Designing a nanobody against unc-89

A histidine, the only one in the target sequence, sits in a helix near the end of the chain. The target is the muscle M-line assembly protein unc-89, or a portion of it, and the nanobody's binding site spans this helix and the neighboring strands and loops.

Target sequence: MSRFQKAPAKPAVGKGAPEPAAKKEQGKGEAPVFDVCLPPKQEVVELSGVDFKVKIKGTQPIEVKWTFDGEPLDIDNNVNLEYEVDEDAGEYKLIITEASLDSDSGIYRCIAKNDYGEVFSECDLLLEEMPEHVKQALSEFNKK

Starting nanobody: EVQLVESGGGLVQAGGSLRLSCVASGIDLRYNVMAWYRQPPGNERDWVATIGNHREVYADSVKGRFTVSRDNAKNTLYLQMNSLEPEDTATYYCWDFKNFIWGQGTLVTVSS

Predicted structure:
């Protein structure tokens, strides 16, 4: 996980005088860490939805990006992907709404970065075939 | 803890209707491919219907009589069964293709 994790940068100290006596070092920054990591592997039957959920803690703002087999995912322009973010909870969920056996198996990586560091978590998605009787019925549906 | 719990089974006269429910807990059913199967007495489980994001498909024996649906807000899968026949007598199970989980089943008995 921490291959890209860097030592935390020192807090920015561009402000004027520090607060007198009350609190010291309240603003030390923290690199992102995963409170909830992706599972190393998921096995899912094709055409089902798949989600990739992480919980990330660290000094805001945290930039979160996703890759598939090393390539950036274009979440906004892919109708098969949905993305749910609860920044207050630090929760990020990438959803494949209908996983395709031919194109969606592979390594999904979540990369989190702030001014103090960069970390990632990844999951190998392995897709299994649908039972034959369902595949036959789905073939008839798709002709419509 | 992940569970699928079917309910709504019972005794019904031929020609009647019944609605089964499958409530999920511990998992979110949104976007999952879900199915109903049934096991007639003394037989193996037979596929009944499958529902995904954009499609519902049915076994030939139930087309036009049964409708599968879901309510994502209630995390619940439904099977509406109309024009019931004695051969529809079975224990009905829901199945989650994503998590590989069966429910415990609900018995439907159709009398003539």
């Amino acid at each position: 996980m921490s291959r890209f994790q860097k030592a935390p940068a020192k807090p920015a100290v561009g402000k004027g005088a520090p607060e007198p006596a009350a609190k010291k070092e309240q603003g030390k920054g923290e690199a992102p860490v995963f409170d909830v990591c992706l599972p190393p592997k998921q096995e899912v039957v094709e055409l089902s939805g798949v989600d990739f959920k992480v919980k990330i803690k660290g000094t805001q703002p945290i930039e979160v990006k996703w890759t598939f087999d090393g390539e950036p995912l274009d979440i906004d322009n892919n109708v098969n992907l949905e993305y749910e973010v609860d920044e207050d909870a630090g929760e990020y969920k990438l959803i494949i709404t209908e996983a395709s056996l031919d194109s969606d198996s592979g390594i999904y990586r979540c990369i989190a970065k702030n001014d103090y560091g960069e970390v990632f978590s990844e999951c190998d998605l392995l897709l299994e075939e649908m039972p034959e009787h369902v595949k036959q019925a789905l073939s008839e549906f798709n002709k419509k | 803890e992940v569970q699928l719990v079917e309910s709504g089974g019972g005794l019904v006269q031929a020609g009647g209707s019944l609605r089964l429910s499958c409530v999920a807990s511990g998992i979110d059913l949104r976007y999952n491919v879900m199915a109903w199967y049934r096991q007639p007495p003394g037989n193996e489980r037979d596929w009944v219907a499958t529902i995904g994001n954009h499609r519902e498909v049915y076994a030939d024996s139930v087309k036009g009589r049964f409708t599968v649906s879901r309510d994502n807000a209630k995390n619940t899968l439904y099977l509406q069964m109309n024009s019931l026949e004695p051969e529809d007598t079975a224990t009905y199970y829901c199945w989650d293709f994503k998590n590989f989980i069966w429910g415990q089943g609900t018995l439907v008995t159709v009398s003539s």

Residues are numbered sequentially along each chain, without an antibody numbering scheme. All structures and outcomes here come from computation, and none from a binding experiment.

The histidine, His133, initially hydrogen-bonds to the binder's framework Tyr37, while binder Trp47 lies against His133, Val134 and Ala137 of the same helix. The binder's CDR loops reach further along the helix and onto the target loop from Leu47 to Gly49. Each variant is compared with the baseline, the best design so far, and every replacement is in the binder.

R30I, in CDR1, leaves predicted affinity about the same. Arg30 only grazes target Glu84, and the isoleucine finds no lasting partner, so the position seems peripheral. The replacement is not kept.

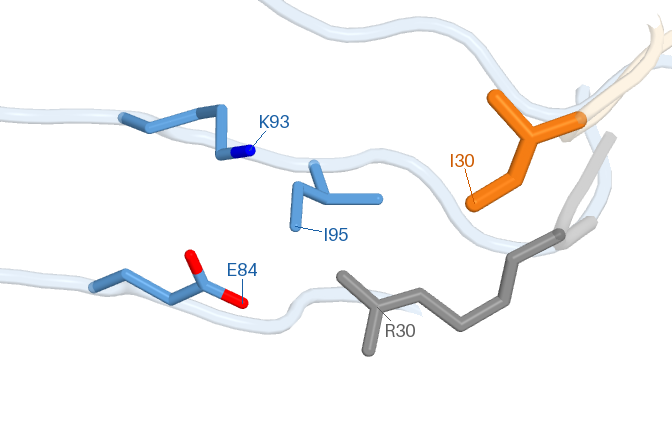
R30I near target Glu84, Lys93 and Ile95, with the old side chain gray, the new one orange and target residues blue. Only one of the repeated predictions is pictured each time, with dashes for its possible hydrogen bonds; only those that persist from model to model count as bonds in the text.

With F97L, in CDR3, predicted affinity decreases. Phe97 rests on a nonpolar patch formed by the target's Val45, Met130 and Pro131. Leucine is also hydrophobic, but may lack the broad face needed to span it. That is an inference, as the variant cannot be placed on the target with confidence.

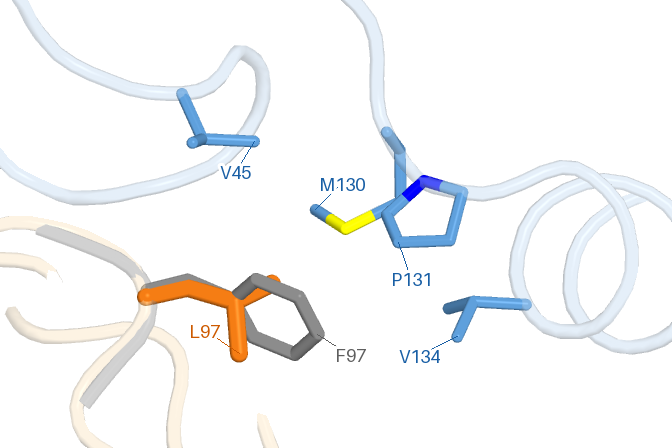
F97L laid onto the baseline pose, beside target Val45, Met130 and Pro131.

The CDR2 replacement V57T is predicted to be harmful. Val57 touches Ala137, Leu138 and Phe141 on the target helix. Threonine keeps the shape but swaps a methyl for a hydroxyl, which probably suits this oily surface poorly. No reliable pose emerges.

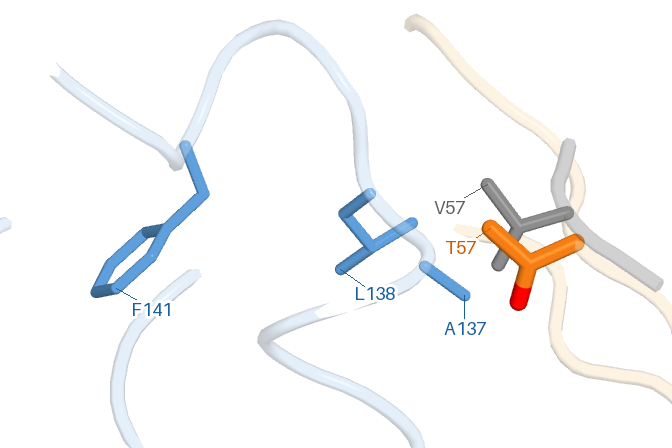
V57T with target Ala137, Leu138 and Phe141.

T50K, also in CDR2, is predicted to bind far more weakly. Thr50 sits against target Val134, and the lysine variant has no dependable binding geometry. A long, charged side chain is presumably hard to fit against this nonpolar part of the helix. The starting design remains the baseline.

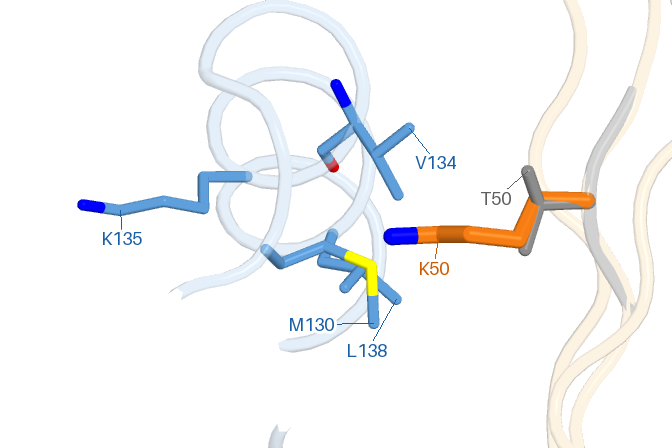
T50K laid onto the baseline pose, near target Met130, Val134, Lys135 and Leu138.

For N53H, in CDR2, the predicted effect is neutral. Asn53 leans on target Thr97, which the histidine only brushes. Loosening this contact appears to cost little, and the baseline stays.

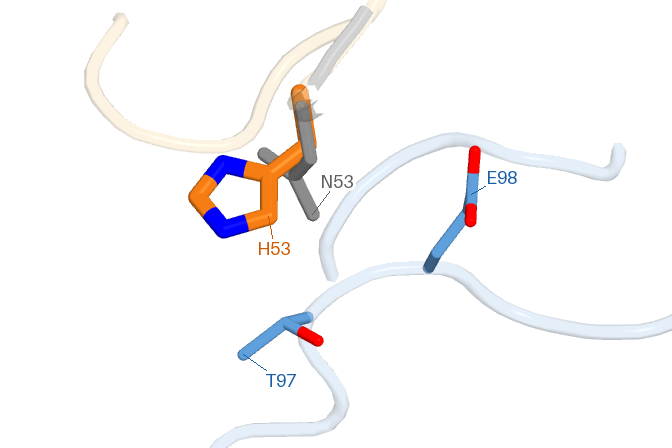
N53H beside target Thr97 and Glu98.

Y31R, in CDR1, increases predicted affinity and becomes the baseline. Tyr31 hydrogen-bonds to target Glu82 and lies against Ile95 and Thr97. Arginine retains the Ile95 contact and a backbone hydrogen bond to target Gly49, and forms a salt bridge with Asp51, despite the nearby positive charge of target Lys93. The pose also shifts, letting binder Asn53 pair its backbone with that of target Leu47. Both the charge pairing and the new seating may contribute.

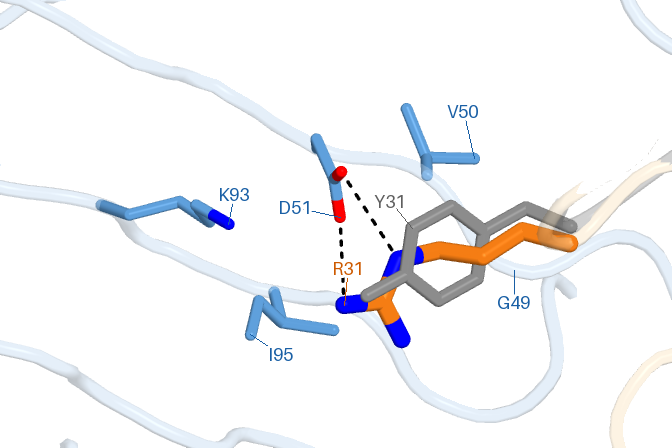
Y31R with target Gly49, Asp51, Lys93 and Ile95, the old binder laid onto the new pose.

R55L, in CDR2, is predicted to be harmless but no improvement, and is set aside. Arg55 has a salt bridge with target Glu98, whereas leucine settles against target Leu47 and Leu138. The binder moves, and its Arg31 switches from target Asp51 to Glu82. The new contacts seem to balance those lost.

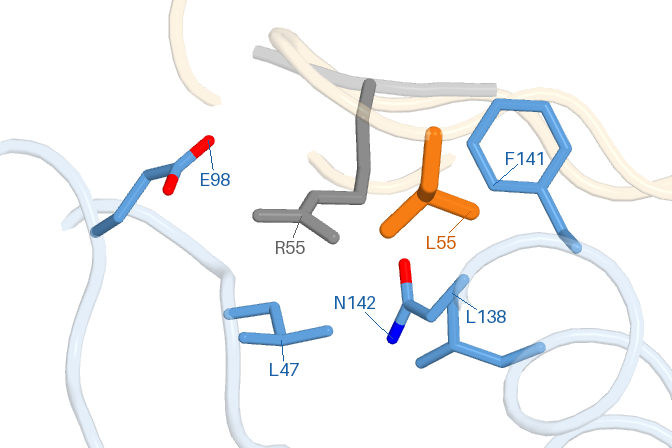
R55L among target Leu47, Glu98 and Leu138.

K98A, in CDR3, scores below the baseline. Here Lys98 makes only glancing contact with target Glu43 and Val44, and alanine has no steady partner. Such faint contacts do not explain the loss.

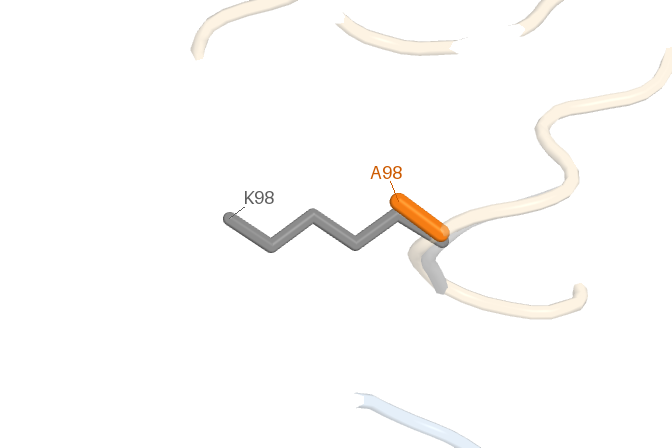
K98A, the old binder laid onto the new pose, with no target residue close enough to draw.

N53S+V57I makes no real difference to predicted affinity, and the pair is not adopted. Ser53 preserves the hydrogen bonds to the backbone of target Leu47 and Thr97, but gives up the asparagine's packing against Gly49 and Thr97. Ile57 touches target Leu138 and loses Ala137. Either both replacements are neutral or their effects cancel.

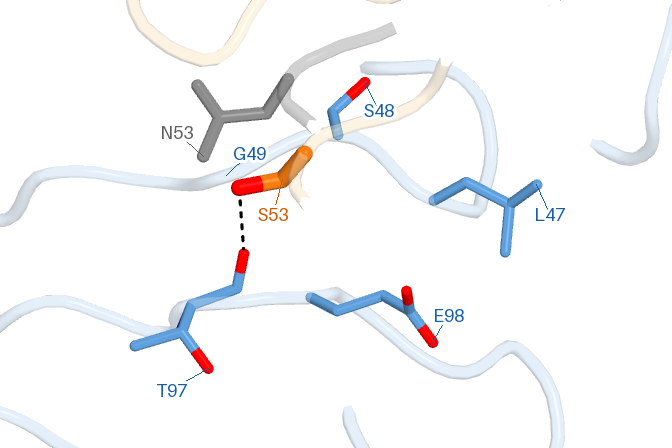
N53S beside target Leu47, Gly49 and Thr97.

V57I+F100K is predicted to bind more tightly, and both replacements enter the baseline. Ile57 covers target Ala137 and Leu138, as valine does. In CDR3, Phe100 has no persistent contact in the current pose, while lysine forms a salt bridge with target Glu128. That bridge is a plausible source of the gain, but neither replacement is tested alone.

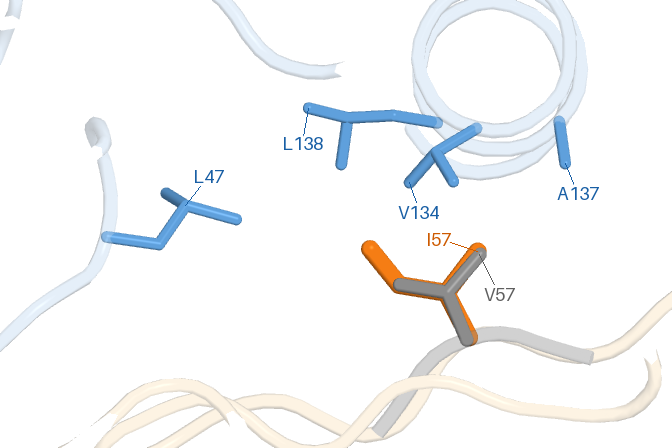
V57I against target Val134, Ala137 and Leu138.

The predicted effect of R31Y+I57L is negative. Tyr31 recovers its hydrogen bond to target Glu82 but forfeits the Asp51 salt bridge, and binder Asn53 loses its backbone bond to target Leu47. Leu57 keeps the helix contacts and adds target Phe141. The result agrees with the earlier preference for arginine over tyrosine, though the leucine may share responsibility.

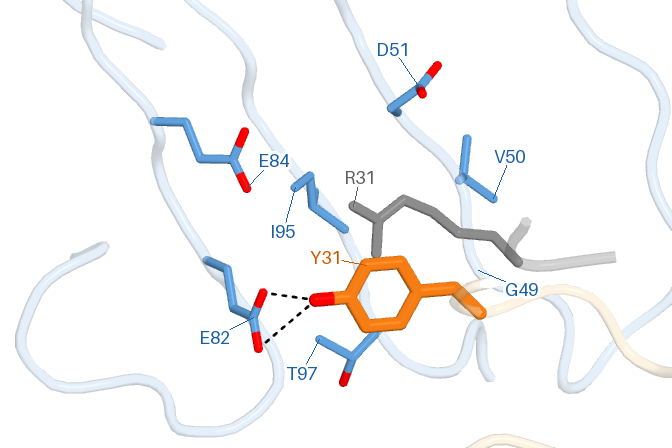
R31Y near target Gly49, Asp51, Glu82 and Ile95.

F97Y scores level with the baseline and is not retained. Tyrosine covers target Val45, Met130 and Pro131 just as phenylalanine does. Read alongside F97L, this suggests that the aromatic ring matters and an added hydroxyl is tolerated.

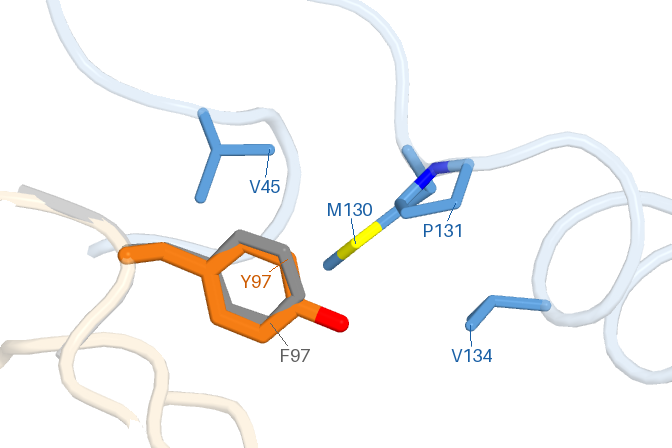
F97Y over target Val45, Met130 and Pro131.

With R31N+K98S, predicted affinity holds steady, so the baseline stands. Asn31 keeps the backbone bond to target Gly49 and meets Asp51 through a hydrogen bond instead of a salt bridge. Ser98 loses the lysine's contact with target Val44 and skims Val45 and Ser48. Neither positive charge appears indispensable in this combination, so the cost of K98A cannot simply be assigned to lost charge.

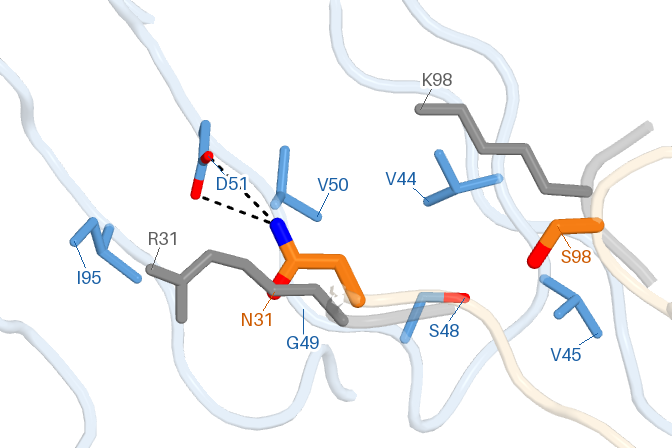
R31N+K98S with target Val44, Val45, Ser48, Gly49 and Asp51.

R55M+K100R is predicted to bind about as tightly as the baseline, and is left behind. Met55 gives up the salt bridge to target Glu98 and the hydrogen bond to Asn142, resting on Phe141 instead. Arg100 maintains the bridge to target Glu128. As with R55L, the pose shifts and binder Arg31 turns from target Asp51 to Glu82, suggesting that either acid can serve as its partner.

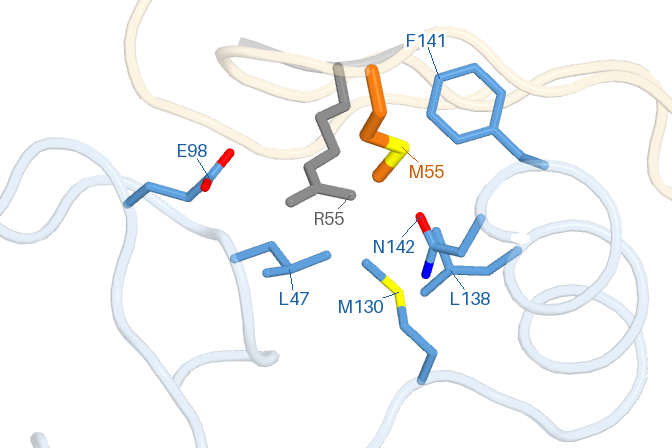
R55M near target Glu98, Phe141 and Asn142.

Predicted affinity decreases with G52Y, in CDR2. Gly52 hardly reaches target Leu47, while tyrosine presses against both Leu47 and Glu98. However, binder Asn53 loses its contacts with target Leu47 and Gly49, and Arg31 no longer packs against target Asp51. The ring may win its own contacts by displacing its neighbors.

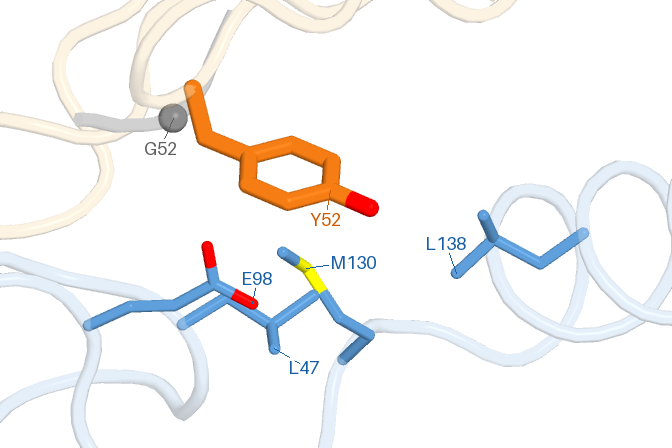
G52Y beside target Leu47 and Glu98.

N53W is predicted to be harmful. Tryptophan lies against target Gly49 and Thr97, but the hydrogen bonds to the backbone of Leu47 and Thr97 disappear. Since histidine and serine are tolerated in earlier variants, the bulky indole may be too large for the binder loop to sit closely. Asn53 stays.

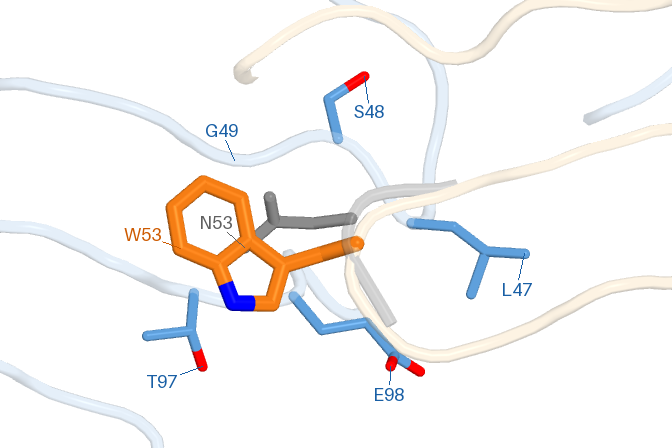
N53W with target Leu47, Gly49 and Thr97.

V33A, in CDR1, scores above the baseline and is carried forward. Val33 contacts target Val45, Leu47, Ser48 and Met130, whereas alanine is only in light touch with Val45, Ser48 and Met130. Elsewhere, binder Thr50 gains contact with target Met130, and Ile57 with target Val134. The smaller side chain may let the surrounding surfaces settle together.

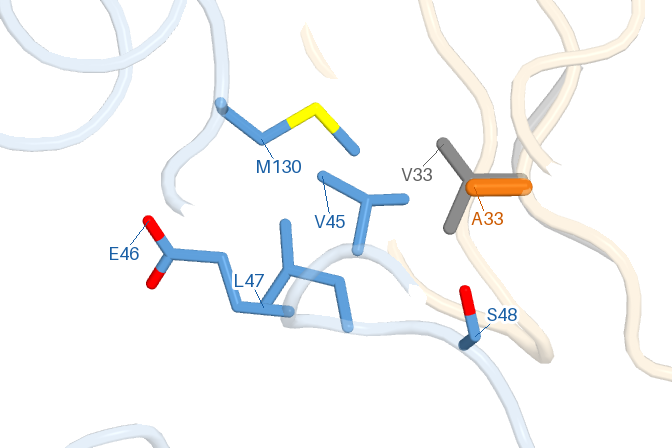
V33A facing target Val45, Leu47, Ser48 and Met130.

This last baseline, Y31R+V33A+V57I+F100K, is the best design overall. It has a confidently modelled interface and is predicted to bind far more tightly than the starting nanobody.

Final nanobody: EVQLVESGGGLVQAGGSLRLSCVASGIDLRRNAMAWYRQPPGNERDWVATIGNHREIYADSVKGRFTVSRDNAKNTLYLQMNSLEPEDTATYYCWDFKNKIWGQGTLVTVSS

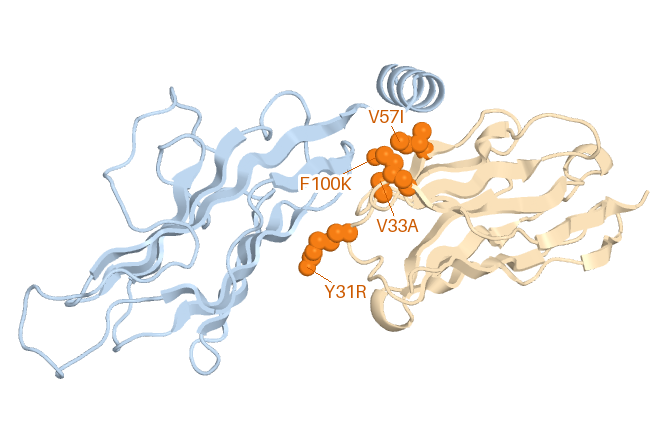
The final complex, with the target pale blue, the binder pale orange and the side chains that differ from the start as orange spheres.

For this target, the predictions favor a hydrophobic core. Binder position 97 needs an aromatic ring, phenylalanine or tyrosine, over target Val45, Met130 and Pro131. Position 57 suits valine or isoleucine against the target helix, with the compact Thr50 alongside and alanine preferred to valine at 33. Framework Tyr37 and Trp47 meet the helix around target His133, though neither is varied here.

Around that core, the predictions favor partners for the target's acids: arginine at binder position 31 near target Asp51, and lysine or arginine at 100 facing target Glu128, although that benefit is not isolated. Asparagine at 31 is tolerated together with serine at 98. Binder position 53 suits a modest polar side chain, and 55 accepts either arginine or a nonpolar one. The replacements to avoid, by these predictions, are lysine at 50 above all, then leucine at 97, threonine at 57, large rings at 52 or 53, and alanine at 98.